# Fitting a minibinder to the RNase P protein

A tyrosine projects from a helix of the Bacillota ribonuclease P protein component, offering its ring to a binder amid hydrophobic strand residues and positively charged side chains.

Target sequence: MQKQFRLKKRAAFAYVYRKGEKASARDLLLLSAKSKEGLKIGLSVSKKVGNAVTRNRVKRLLREAIKPLTDRIDDGFMYVIVAYPSIAEKDFFSVSKSVEQAFSRAGKLK

Starting minibinder, 83 residues: GEKRFLFRVRIEEDGLDFTFDIFDIDGDYDAYVLKDGKLIEVESNIQVEEDDDDPDRRIYFILIIVRDPETGEKRYFAFVLER

That tyrosine is the target's Y17. All structures and binding outcomes here are computed predictions, and none comes from an experiment. Each round alters the parent sequence, the best design so far, and its substitutions carry forward only if predicted binding improves.

## A78->V

The binder's A78 rests against target Y17. What happens when it grows into valine?

Predicted affinity increases greatly, and V78 is kept. It still meets Y17 and also reaches target L31, probably filling space that alanine leaves empty. Binder Y76 gains a backbone hydrogen bond to target K22.

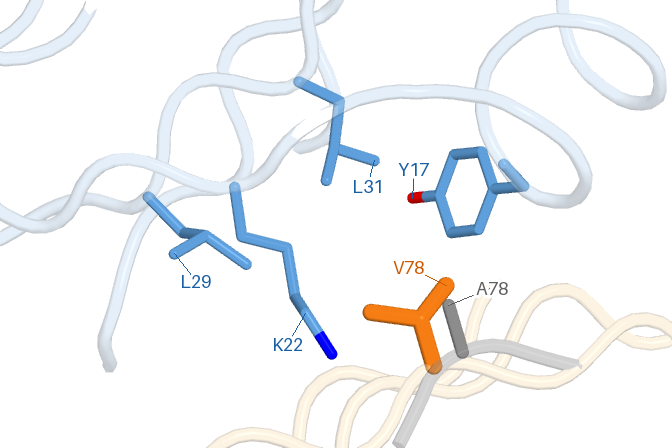
A78->V is shown with the old side chain gray, the new one orange, and target Y17, K22, L29 and L31 blue. Throughout, dashed lines are the polar contacts of just the one model drawn; the text counts only contacts that most of the models share.

## D28->I, E50->K, D54->N, Y76->H

Binder D28 grazes target K47, E50's backbone bonds to R10, D54 has no lasting contact, and Y76 meets K22, S24, L29 and Y84. How does replacing them together turn out?

The design is predicted to bind far better and becomes the parent sequence. H76 hydrogen-bonds to target Y84 instead of S24, K50 keeps the backbone bond, I28 grazes K48, and N54 stays free. The new hydrogen bond may help, but no substitution is isolated.

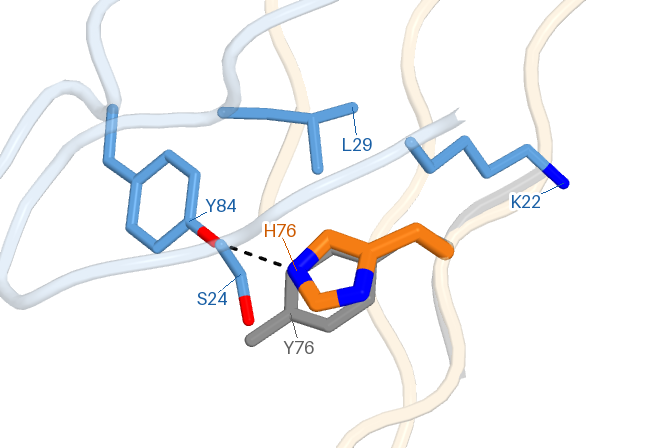
Y76->H appears beside target K22, S24, L29 and Y84.

## E41->P, Q47->R, K50->R, F61->T

Binder E41 pairs with target K48, Q47 touches S46, K50 bonds to R10, and F61 covers F13, A14 and Y17. What do these substitutions do?

Predicted affinity decreases sharply, and the binder cannot be placed reliably. Proline in a strand, added positive charge and a lost ring are all plausible causes.

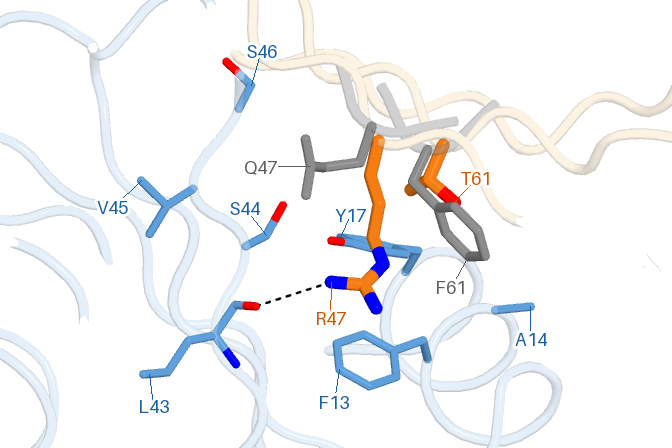
Q47->R and F61->T are drawn with target F13, A14, Y17 and S46.

## I46->L, Q47->T, E49->I, F79->I

Binder I46 and Q47 lie by target S46, E49 forms a salt bridge with R10, and F79 brushes Y17. Which way does this set move the prediction?

Modelled binding is much worse, with no dependable arrangement to inspect. Losing the acid beside R10 may contribute.

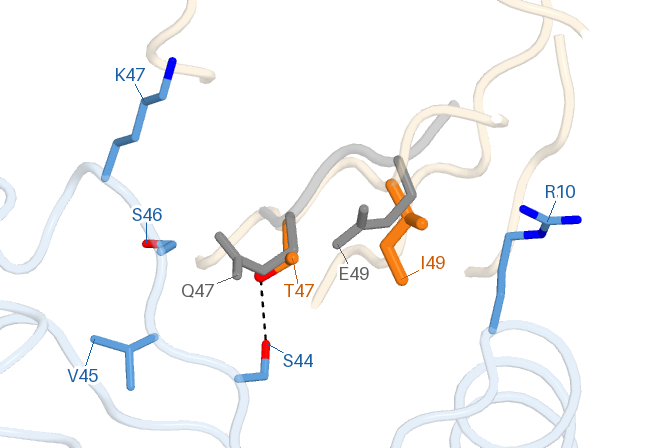
Q47->T and E49->I appear with target R10, S44 and S46.

## V33->L

The binder's strand residue V33 has no stable target contact. Does a larger side chain matter here?

Predicted affinity is essentially unchanged, so valine stays. Leucine finds no partner either.

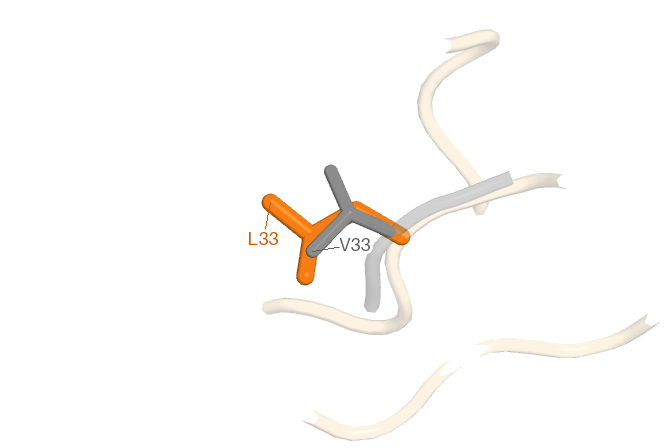
V33->L is shown with no target residue close enough to draw.

## F61->L, L63->M, H76->L, E82->L

Binder F61 lies on the target's Y17 helix, L63 and H76 both meet L29 and Y84, and E82 pairs with R18. How do leucines and a methionine fare instead?

They are predicted to bind far worse. L61 and M63 retain their partners, but L76 loses target K22 and Y84, and L82 cannot form the salt bridge. Those losses are the likelier explanation.

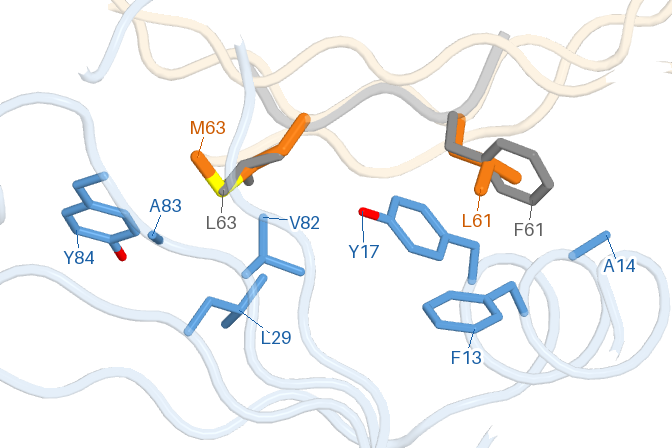
F61->L and L63->M are shown against target F13, Y17, L29, V82 and Y84.

## Q47->M, F61->L, F79->M

Binder Q47 touches target S46, F61 spans F13, A14 and Y17, and F79 skims Y17. What follows from this combination?

Predicted affinity increases, and all three enter the parent sequence. M47 stretches along target S44, V45 and S46, L61 keeps A14 and Y17, and M79 remains marginal. Methionine's broader packing may outweigh the lost F13 contact and lost hydrogen bonds to target S44 and R10, though the credit cannot be divided.

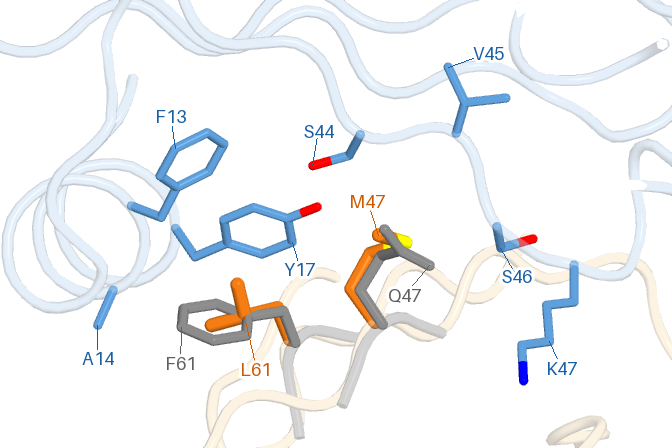
F61->L and Q47->M appear with target F13, A14, Y17, S44, V45 and S46.

## L61->Y

Binder L61 sits against target A14 and Y17. How does tyrosine compare?

There is a large decrease in predicted affinity, although Y61 adds target F13 and binder N45 regains a hydrogen bond to target S44. The contacts do not explain this. Since earlier parents carry phenylalanine here, burying the hydroxyl may be the cost.

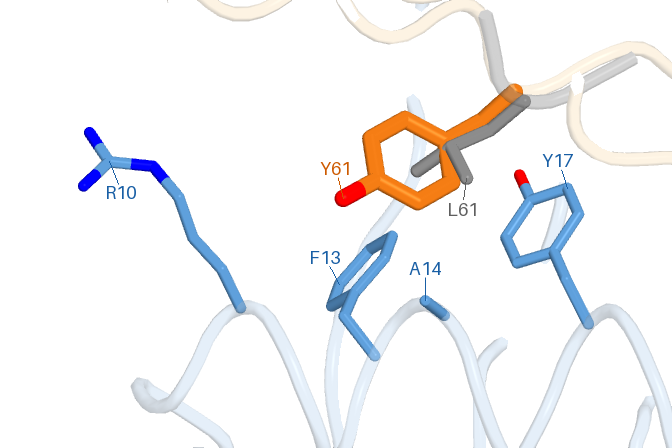
L61->Y is drawn beside target R10, F13, A14 and Y17.

## E43->D, V78->L, M79->T

Binder E43 touches target P85, V78 nestles among Y17, K22 and L31, and M79 brushes Y17. What comes of reshaping them?

The variant is predicted to bind much worse. D43 leaves P85, while L78 and T79 keep the same neighbours and a few contacts appear elsewhere. Leucine may fit valine's niche poorly, but the contacts leave the cause open.

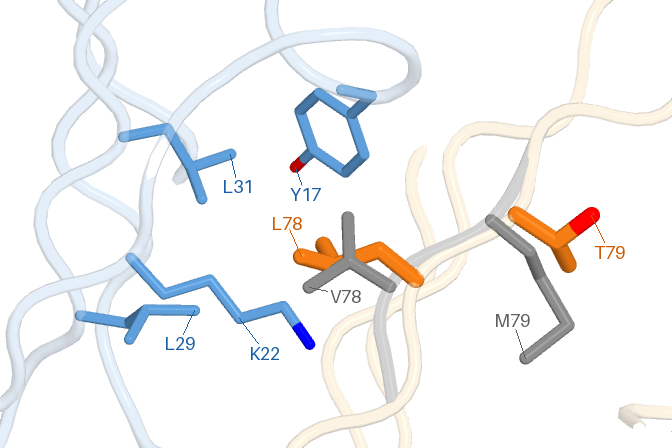
V78->L and M79->T appear with target Y17, K22, L29 and L31.

## S44->I, L61->M, H76->V

Binder S44 lightly touches target K48 and P85, L61 meets A14 and Y17, and H76 engages K22, L29 and Y84. Is a more hydrophobic set preferred?

Predicted affinity decreases steeply. I44 stays peripheral and M61 adds target F13, but V76 loses Y84, and binder E41 loses its bridge to K48. As with leucine at 76, leaving Y84 may be costly.

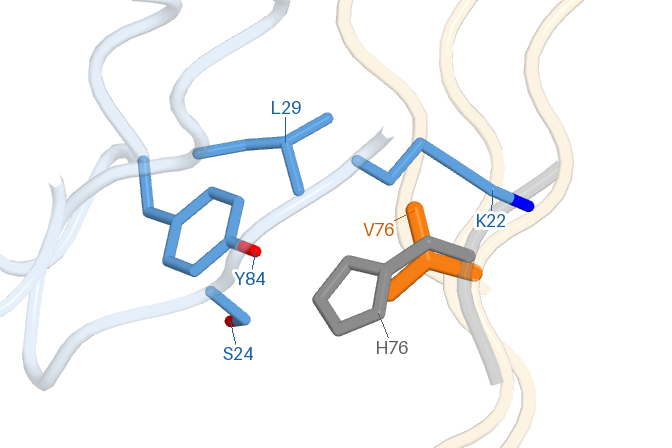
H76->V is shown with target K22, S24, L29 and Y84.

## D30->Y, N45->Q, K50->E, E82->A

Binder D30 and E82 pair with target K48 and R18, N45 bonds to the backbone of target S44 and A83, and K50 grazes R10. What is the net effect?

Modelled binding is worse. Both salt bridges disappear, Q45 loses the A83 bond, and E50 remains marginal. Extra packing apparently fails to repay these polar losses.

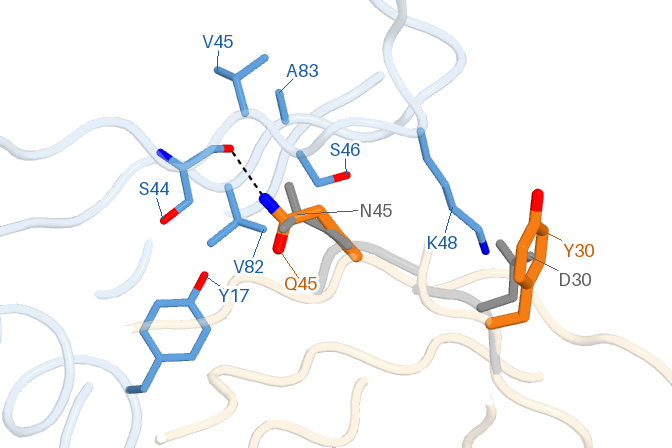
N45->Q and D30->Y appear beside target S44, S46, K48, V82 and A83.

## E41->D, E43->Q, K50->F

Binder E41 bridges to target K48, E43 rests on P85, and K50 skims R10. Where do these substitutions lead?

Predicted affinity decreases. Q43 keeps P85 and F50 makes a backbone bond to R10, but D41 loses K48, suggesting that the shorter acid lacks the reach.

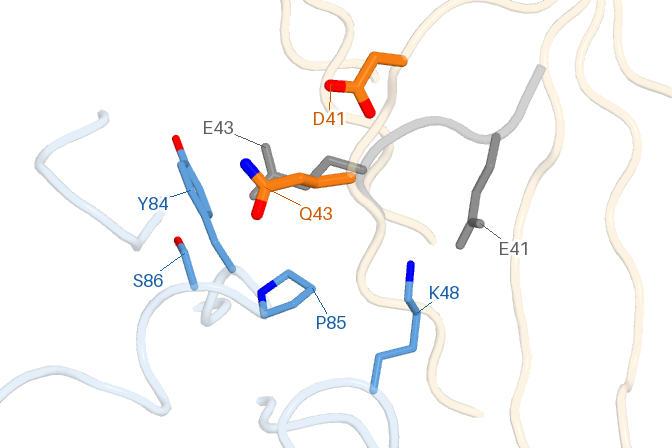
E43->Q and E41->D are drawn with target K48 and P85.

## R67->V

Binder R67 lies in a strand without a persistent target partner. Does removing its charge register?

The prediction hardly moves, and arginine stays. Valine likewise makes no lasting contact.

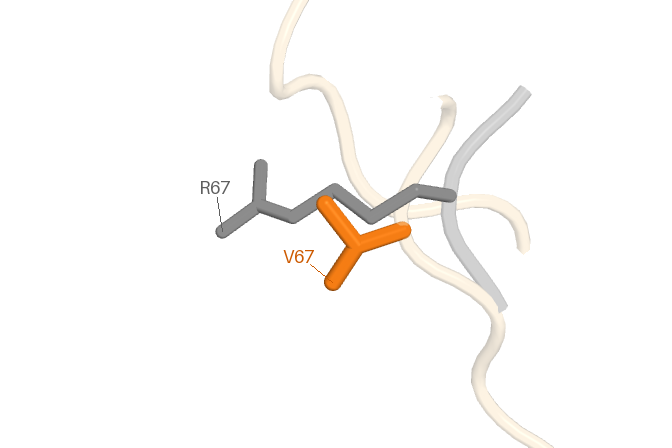
R67->V is shown without target residues, none being near enough.

## E41->L, V42->A, I62->T

Binder E41 pairs with target K48, while V42 and I62 only brush K48 and Y17, respectively. How does this trio of substitutions do?

It is predicted to bind worse. A42 and T62 remain marginal, L41 loses K48, and binder V80 slips off Y17. The missing salt bridge is again a reasonable suspect.

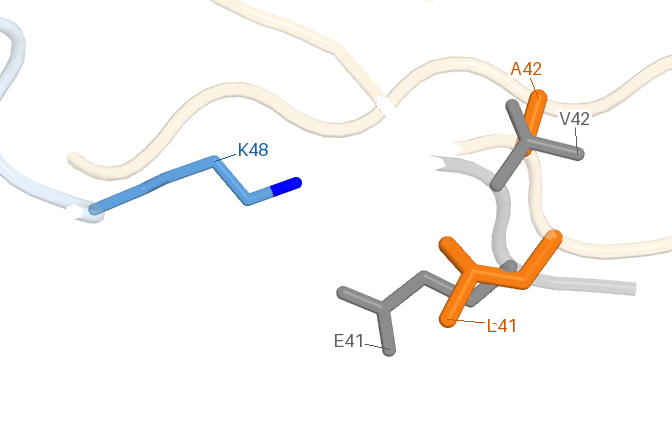
E41->L and V42->A appear with target K48.

## E43->I

The binder's loop residue E43 leans on target P85. What does isoleucine offer there?

Predicted affinity stays about level, and glutamate remains. I43 scarcely reaches P85, so that contact probably contributes little.

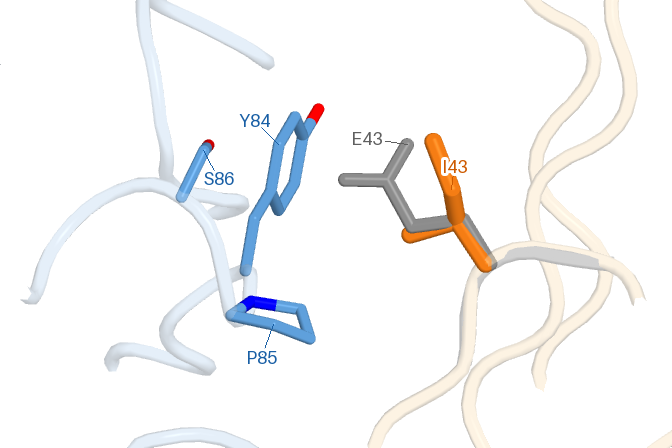
E43->I is shown near target Y84, P85 and S86.

## N45->F

Binder N45 hydrogen-bonds to the backbone of target S44 and A83 and touches V82. What happens with a ring in its place?

Predicted affinity decreases. F45 finds target Y84 and P85, but its side chain cannot hydrogen-bond. Target K48 gains bonds to the binder's backbone while losing binder E41. This spot seems to favor a small polar amide.

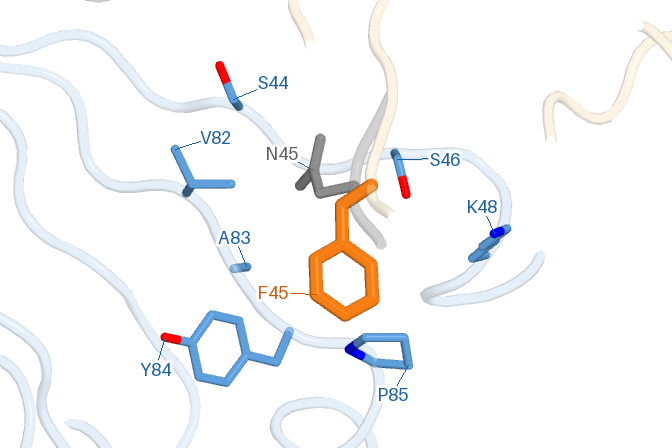
N45->F appears among target S44, V82, A83, Y84 and P85.

## E49->D, I65->V, H76->E, V78->W

Binder E49 pairs with target R10, I65 and H76 touch Y84, and V78 meets Y17, K22 and L31. How is this set received?

Modelled binding is far worse, and no trustworthy complex emerges. Tryptophan may overfill valine's niche, though the other substitutions could also be responsible.

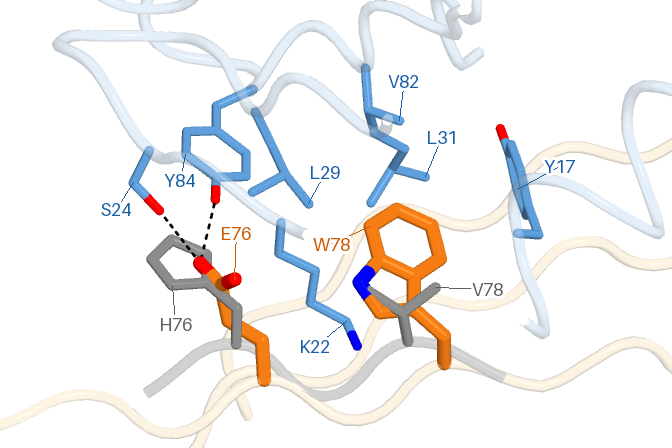
V78->W and H76->E are drawn with target Y17, K22, L31 and Y84.

## D30->S, S44->M, E49->S, K50->F

Binder D30 and E49 form salt bridges with target K48 and R10, which binder S44 and K50 only graze. What do uncharged replacements bring?

Predicted affinity decreases greatly. S30 hydrogen-bonds to K48 and S49 touches R10, while M44 and F50 stay peripheral. Both bridges vanish, as does binder D52's bridge to R10, so lost charge pairing is the likely cause.

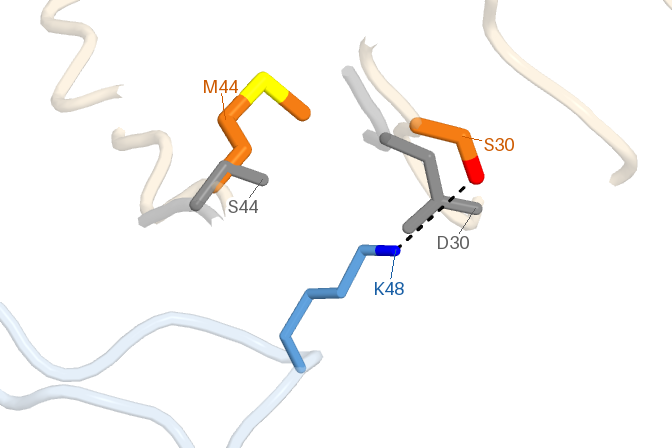
D30->S and S44->M appear beside target K48.

## What this target wants

The best design carries D28->I, Q47->M, E50->K, D54->N, F61->L, Y76->H, A78->V and F79->M. It is predicted to bind far better than the start, with a confidently modelled interface.

Final sequence: GEKRFLFRVRIEEDGLDFTFDIFDIDGIYDAYVLKDGKLIEVESNIMVEKDDDNPDRRIYLILIIVRDPETGEKRHFVMVLER

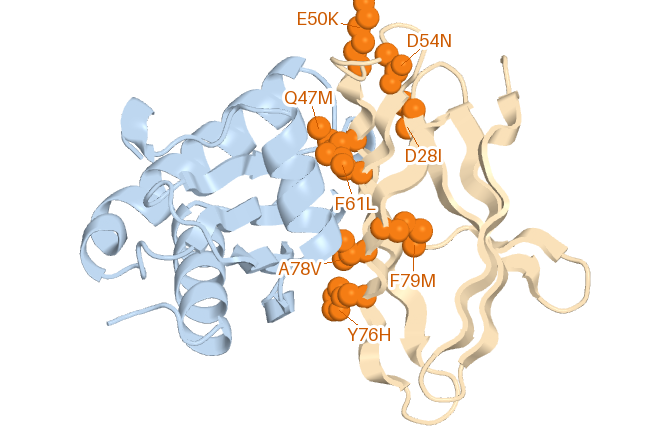
The final complex shows the target in pale blue, the binder in pale orange, and substituted side chains as orange spheres.

The predictions favor moderately sized hydrophobic side chains around target Y17, supplied by binder L61, V78 and V80. Valine at 78 is the only improvement isolated by a single substitution. Binder L63, I65 and H76 gather around target Y84, with histidine offering both packing and a hydrogen bond. Binder M47 lies along target S44 to S46, while N45's amide bonds to the target's backbone.

Around this core, the predictions favor acids that reach the target's positive charges: binder D30 and E41 for K48, E49 and D52 for R10, and E82 for R18. They disfavor tyrosine at 61 and phenylalanine at 45. On the less direct evidence of combined substitutions, they also disfavor removing or shortening the paired acids, enlarging V78, or making position 76 aliphatic. The single substitutions at binder positions 33, 43 and 67 make little predicted difference.